Side-chain swaps in a minibinder against a bacterial DUF2267 protein

The target, a bacterial DUF2267 domain-containing protein: MPVPAEYQRASDQFYDYLVDARDTAGFWSTHVTYTMTQGVFQVFRRRLSTKDAIAFAHVLPICLRALFVSDWDVDEEKKPFASLEEMTEEVKLLRNDHNFSTKTAIRDVAKALRRHVDEEAFDNLLAQLPEGAMEFWQS

The starting design, a 71-residue minibinder: GDDDEDDLEFPREFLEMLLEMFEEMEKIFEKLLKELAEENGDDDEDTKELLEYYLFELEIAIKILKKMLKQ

Modelled complex:
């Protein structure tokens, strides 16, 4: 049975992102990049209201959207935006027993992600989010 | 070569991962939509429409992934 082109493209887009982010961060595998991206999304999501998080998901391709909402505890305590260094340390802590994230994790993910979204729509959405959101995603 | 992608083991395992991710996303969006319906906020209409769009898109994607995994 033939596979619809839309699905093949969505799968290819996610793979292309993972490879790009792997190379941007200097990692050896897309599995590590997957978990780093998930951690960055979790840290960002804690700064957003539920409505803002749902709106942000719209600028992501479907596979990255799924990663953005994965393991979402919608009742988790919200945090204000902090320095990039502090939020990067939070990414490391979310991985519990392993510290695979780098000191540049947020910047590396932002740099790669911006190559895989409609950047104009992405920036327009970020401008509607709380202060700090635009800076979080600066490459 | 240039295409050394050992963390992309077999297409089947990747497709299984995507299916699990999409099914989790479906559950989360269904929960959020139910919660918004219970709050009765007029300001939530755009958010409800977006969640409904996400769920429609997911229904299609999940069906496709399941068909691919049967091959």
């Amino acid at each position: 049975m033939p596979v619809p082109a839309e699905y093949q493209r969505a799968s290819d887009q996610f793979y292309d992102y993972l490879v790009d982010a792997r190379d941007t961060a200097g990692f050896w595998s897309t599995h590590v990049t997957y978990t780093m991206t998930q951690g960055v999304f979790q840290v960002f999501r804690r700064r957003l209201s539920t409505k803002d998080a749902i709106a942000f998901a719209h600028v992501l391709p479907i596979c990255l959207r799924a990663l953005f909402v994965s393991d979402w505890d919608v009742d988790e305590e919200k945090k204000p935006f902090a320095s990039l260094e502090e939020m990067t340390e939070e990414v490391k802590l979310l991985r519990n027993d392993h510290n695979f994230s780098t000191k540049t994790a947020i910047r590396d993910v932002a740099k790669a992600l911006r190559r895989h979204v409609d950047e104009e729509a992405f920036d327009n959405l970020l401008a509607q989010l709380p202060e700090g959101a635009m800076e979080f995603w600066q490459s | 070569g240039d295409d050394d992608e050992d963390d992309l083991e077999f297409p089947r395992e990747f497709l299984e991962m995507l299916l699990e991710m999409f099914e989790e996303m479906e559950k989360i969006f269904e929960k959020l939509l139910k919660e918004l319906a219970e709050e009765n906020g007029d300001d939530d209409e755009d958010t409800k429409e977006l969640l409904e769009y996400y769920l429609f898109e997911l229904e299609i994607a999940i069906k496709i992934l399941k068909k691919m995994l049967k091959q």

The site was largely helical. The binder's first helix lay against a mostly hydrophobic target surface that included Phe14, Tyr34, Ile62, Ala66, Val69 and Trp72, while its second helix met target Ile54, His58 and Arg65. All structures and outcomes here came from computational prediction and assessment of the interface, not from measurement.

Round 1. D7L/Q71L changed two binder loop residues, neither in steady contact with the target. The calculation had no preference, so the starting design remained the running best. Neither leucine found a partner, which probably left the added hydrophobic surface with nothing to contribute.

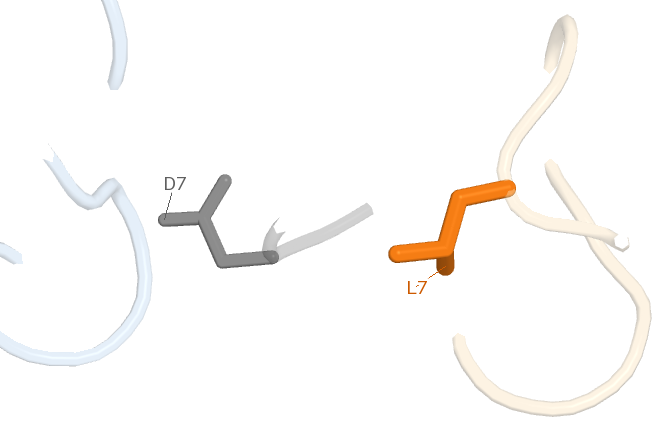
D7L with the old binder overlaid on the new pose, old side chain gray and new orange; target residues, blue in close-ups, are too distant to appear. These views use one predicted model apiece and draw its polar contacts as dashes; the description keeps to bonds found in a majority of the models.

Round 2. F14W/K31N replaced two first-helix residues: Phe14, which rested on target Ser11 and Phe14, and Lys31, which grazed target Val74. The pair outperformed the start in silico and became the running best. Trp14 hydrogen-bonded to target Ser11 and packed against target Phe14, Tyr15 and Leu18, while Asn31 made no steady contact. The indole's broader face and NH donor plausibly suited this partly polar patch, although neither swap was tested alone.

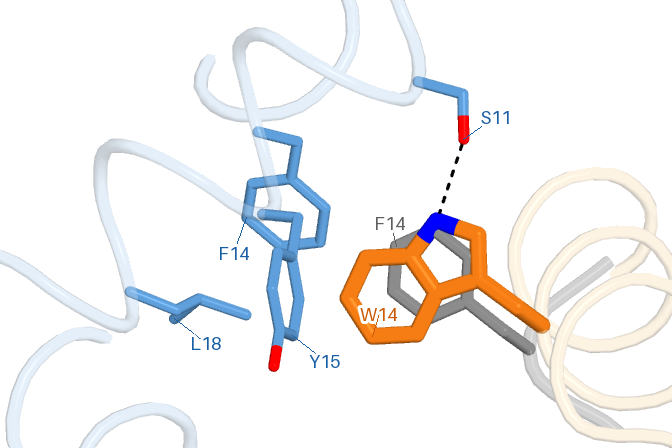
F14W with target Ser11, Phe14, Tyr15 and Leu18.

Round 3. F22T/I64W altered Phe22, seated on target Ile62, Cys63 and Ala66, and second-helix Ile64, against target Pro4 and Tyr7. The calculation strongly disfavored it. The pose shifted: Thr22 only brushed target Tyr7, Trp64 met target Val3 and Gln8, and binder Trp14 lost its hydrogen bond. A small polar residue likely left the hydrophobic patch underfilled, though the bulk at 64 may also have contributed.

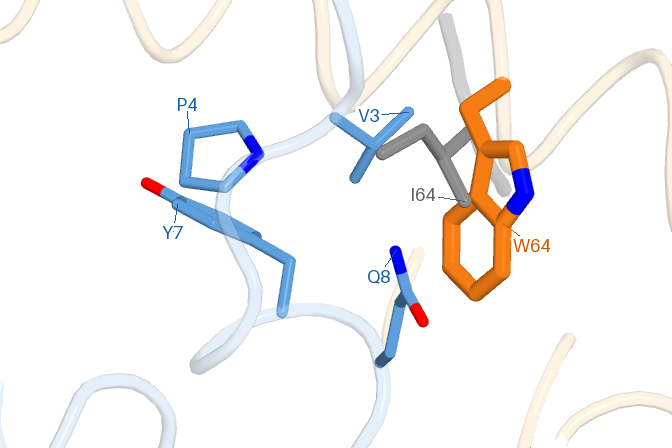
I64W with target Val3, Pro4, Tyr7 and Gln8.

Round 4. M21W/I64M changed Ile64 again, along with Met21, which touched target Phe14, Tyr34, Ala66 and Leu67. This design underperformed the running best in silico. Trp21 kept the same partners, Met64 traded target Pro4 for Val3, and binder Trp14 lost touch with target Tyr15. A rigid ring at 21 may have crowded the site, but the contacts gave no clear explanation.

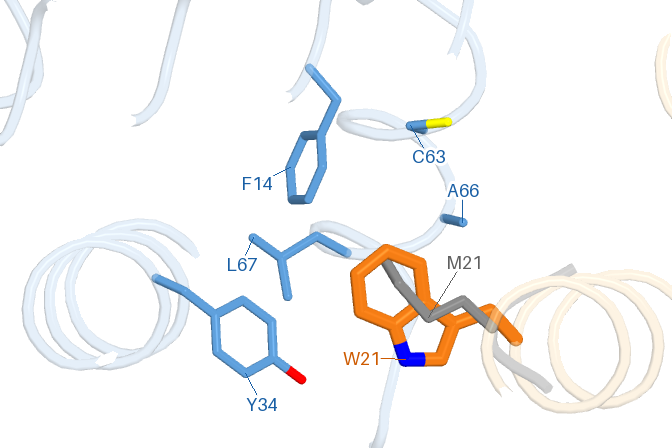
M21W with target Phe14, Tyr34, Cys63, Ala66 and Leu67.

Round 5. L18V/I28Y replaced Leu18, against target Ser11 and Phe14, and Ile28, against target Val69 and Trp72. The result was heavily disfavored by the calculation. Val18 made only glancing contacts, Tyr28 lay on target Trp72 and Val74, and binder Trp14 and Glu24 lost their hydrogen bonds. Shortening one side chain while enlarging another may have unseated the first helix.

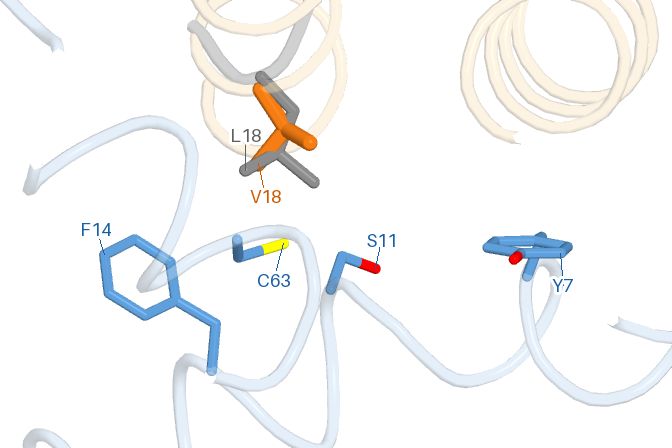
L18V with target Tyr7, Ser11, Phe14 and Cys63.

Round 6. F22L/E24Y revisited Phe22 and changed Glu24, which touched target Ser70 and hydrogen-bonded to the backbone of target Asp71, close to its like charge. The design came out about level in silico and was not kept. Leu22 retained only target Ile62, while Tyr24 packed on target Ser70 and Asp71 and hydrogen-bonded to the target's Trp72 backbone. Gains at 24 may have offset thinner packing at 22.

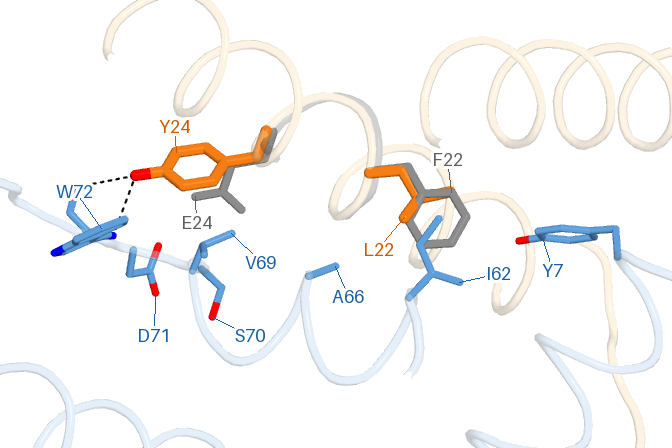
E24Y and F22L with target residues including Ile62, Ala66, Ser70, Asp71 and Trp72.

Round 7. F22L/L58F paired the same swap of Phe22 with one at second-helix Leu58, which just reached target Ile62. It underperformed badly in silico, and the complex could not be modelled reliably. Since Leu22 had been tolerated in round 6, suspicion fell on Phe58 or on the combination.

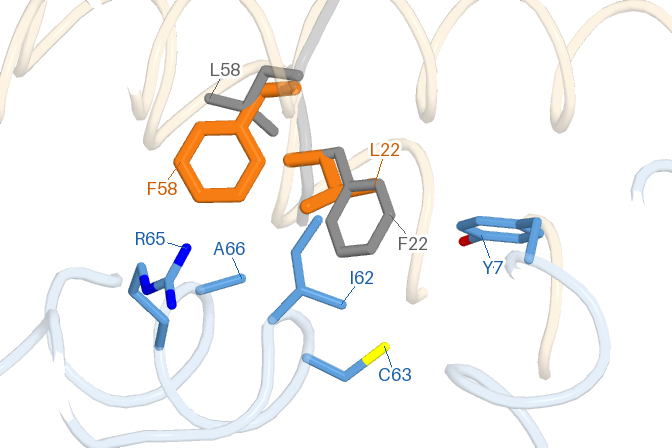
F22L and L58F with target Tyr7, Ile62, Cys63, Arg65 and Ala66.

Round 8. E24Q/Y54A took the charge off Glu24, beside target Asp71, and truncated Tyr54, which packed on target Ala57, His58 and Arg65 and hydrogen-bonded to the target backbone at Ile54 and His58. The calculation disfavored this by a wide margin. Gln24 kept its contacts and added a hydrogen bond to target Asp71, whereas Ala54 reached only target His58. Losing the tyrosine's ring and hydroxyl was the likelier cause.

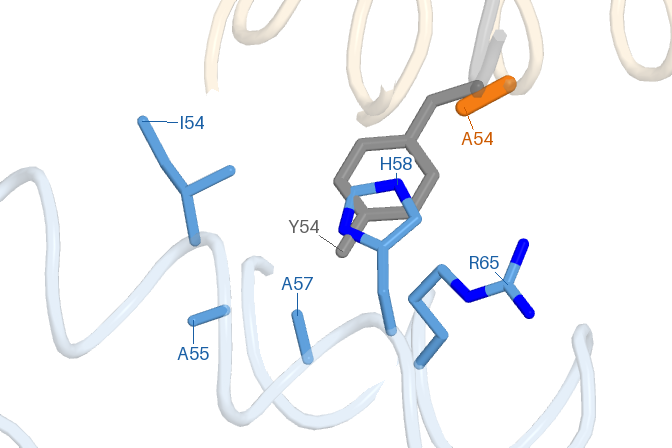
Y54A with target Ile54, Ala55, Ala57, His58 and Arg65.

Round 9. L51G/L58N removed two second-helix leucines, one against target Ile54 and the other skimming target Ile62. This was also strongly disfavored by the calculation, with no dependable placement of the binder. Glycine and asparagine are poor helix formers and bury little hydrophobic surface, so the helix itself may have suffered.

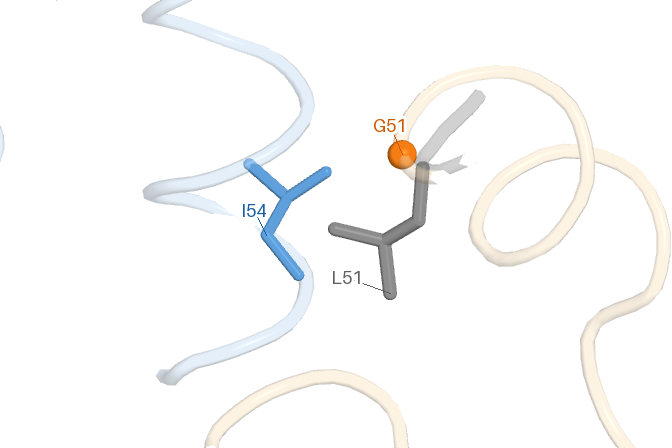
L51G with target Ile54.

Round 10. M25E/A61L changed Met25, lying on target Arg65, Ala66 and Val69, and Ala61, in faint contact with target Ile62. The calculation favored the pair, making it the running best. Glu25 kept those partners and added a salt bridge to target Arg65, while Leu61 packed against target Glu6, Tyr7 and Ile62. Charge pairing and a filled gap were both plausible gains, and their shares could not be separated.

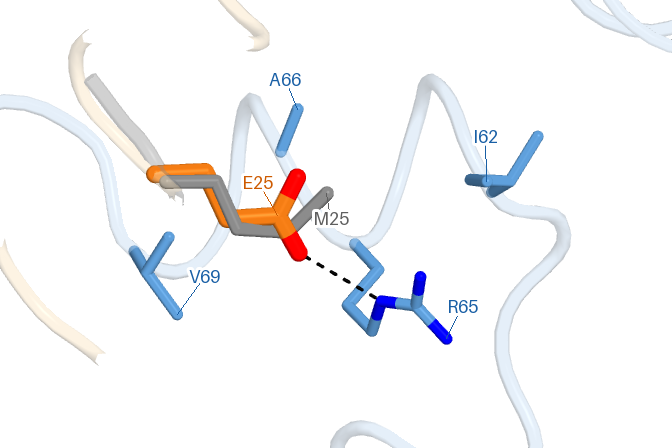
M25E with target Ile62, Arg65, Ala66 and Val69.

Round 11. D6S/L65I replaced loop residue Asp6, which had a salt bridge to target Arg22 and a hydrogen bond to target Thr30, and Leu65, against target Tyr7. In silico it made little difference, and the running best stood. Ser6 lost both polar links and Ile65 kept its partner, suggesting that those loop contacts counted for little.

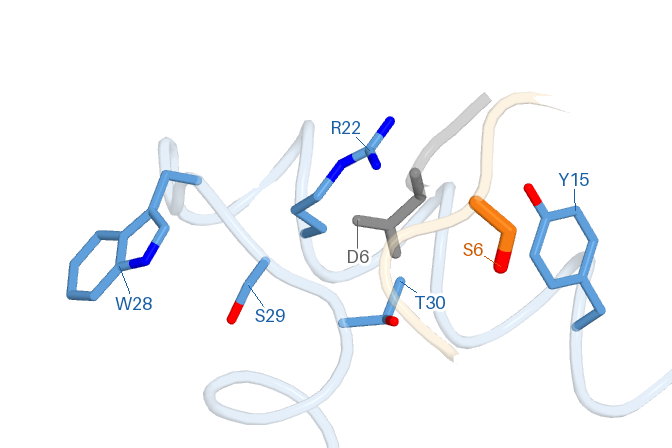
D6S with target Tyr15, Arg22, Trp28, Ser29 and Thr30.

Round 12. F10L/K67E changed loop residue Phe10, which brushed target Tyr7 and Ser11, and Lys67, which had no steady partner. It was neither favored nor disfavored, and was set aside. Neither new residue held a contact, so both positions appeared peripheral.

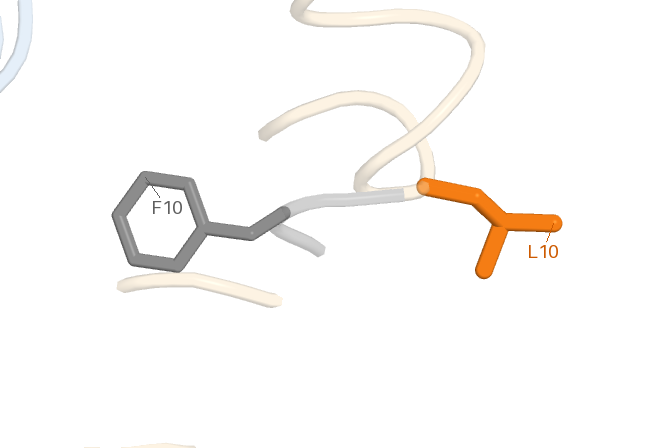
F10L with the old binder overlaid on the new pose and no target residue near enough to show.

Round 13. L8V/L58F altered Leu8 and Leu58, which by then lightly touched target Tyr15 and Arg65, respectively. The variant underperformed in silico. Val8 lost contact and Phe58 packed on target Ile62 and Ala66, but binder Met21 left target Tyr34, and binder Glu24 left target Ser70 and Asp71. The ring may have won its contacts by displacing the first helix.

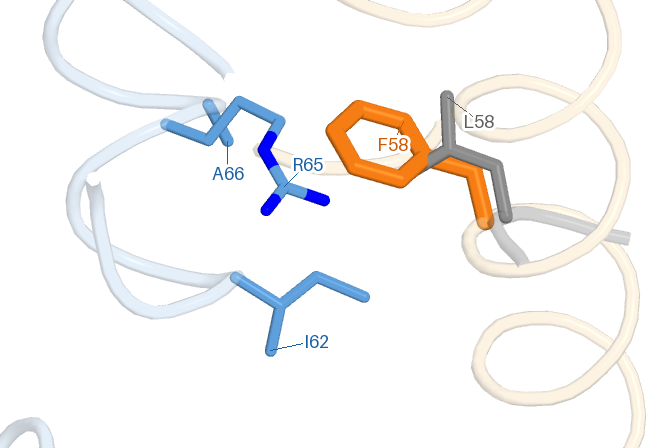
L58F with target Ile62, Arg65 and Ala66.

Round 14. F10D/E24R changed the lightly engaged Phe10 and reversed the charge of Glu24, next to target Ser70 and Asp71. The calculation rated it about even, so it was not adopted. Asp10 had no steady contact, Arg24 merely grazed target Asp71, and binder Glu25 lost its salt bridge. Placing an opposite charge nearby was evidently not enough to form an ion pair.

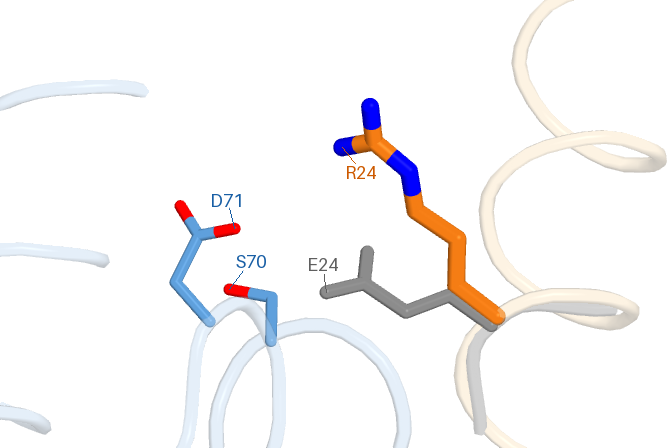
E24R with target Ser70 and Asp71.

Round 15. D43R/Y53T replaced Asp43 and Tyr53, in marginal contact with target Lys51 and His58, respectively. Performance in silico was essentially unchanged, and the running best stayed. Arg43 still only skimmed target Lys51 and Thr53 lost contact, probably because both sat at the rim.

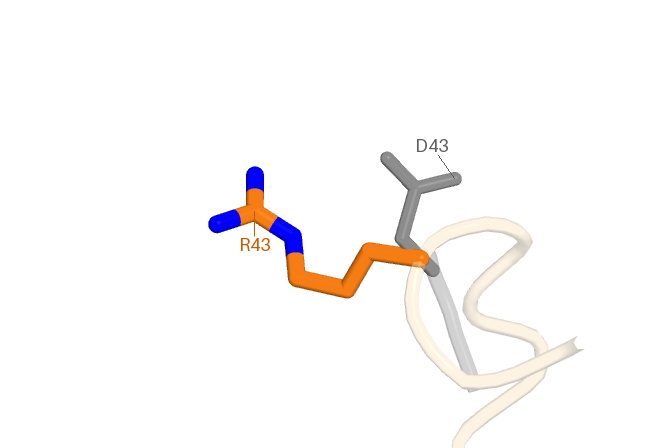
D43R, with no target residue near enough to show.

Round 16. M17I/Q71L changed Met17, against target Phe14, and Gln71, which now touched target Met1. The calculation again showed no real preference, and neither swap was kept. Ile17 grazed target Tyr34 and Leu71 had no steady partner. New packing by binder Ile28 and Leu32 may have compensated.

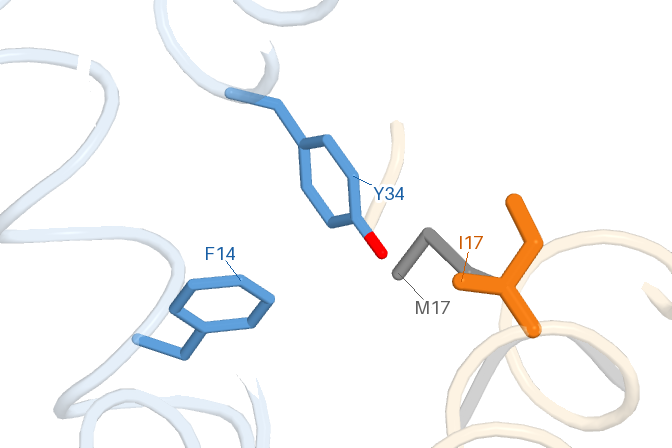
M17I with target Phe14 and Tyr34.

The best design overall came from round 10 and carried F14W/M25E/K31N/A61L. It far outperformed the start in silico, with a confidently predicted interface.

Its sequence: GDDDEDDLEFPREWLEMLLEMFEEEEKIFENLLKELAEENGDDDEDTKELLEYYLFELEILIKILKKMLKQ

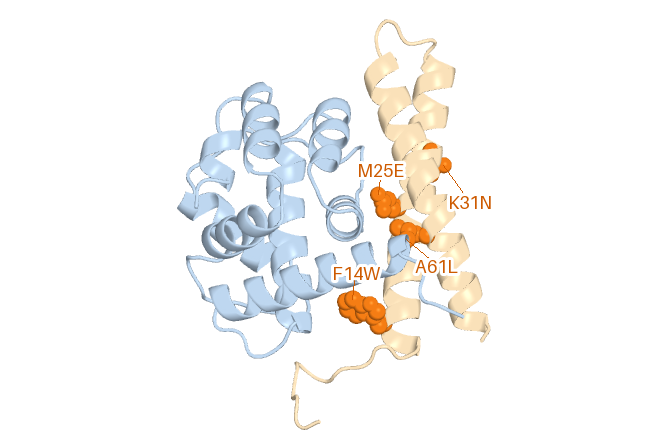
The final complex, target pale blue and binder pale orange, with side chains that differ from the start as orange spheres.

Since the swaps came in pairs, preferences at single positions remain inferences. On the binder's first helix, the predictions favor tryptophan at 14 for the target's Ser11 and Tyr15 patch, Leu18 and Met21 against target Phe14, and a sizeable hydrophobe at 22 against target Ile62. Further along, they favor a glutamate at 25 that can pack and pair with target Arg65, and Ile28 against target Trp72. On the second helix, they favor Leu51 against target Ile54, Tyr54 for both packing and backbone hydrogen bonds, and leucine at 61 between target Tyr7 and Ile62. Leu58 and Ile64 also look worth keeping, as every design that replaced either fared worse.

The predictions are largely indifferent to the loop and rim swaps tried, and they tolerate varied chemistry at 24. They argue against shrinking 18, 51 or 54, making 22 small and polar, or adding bulky rings at 21, 28, 58 or 64.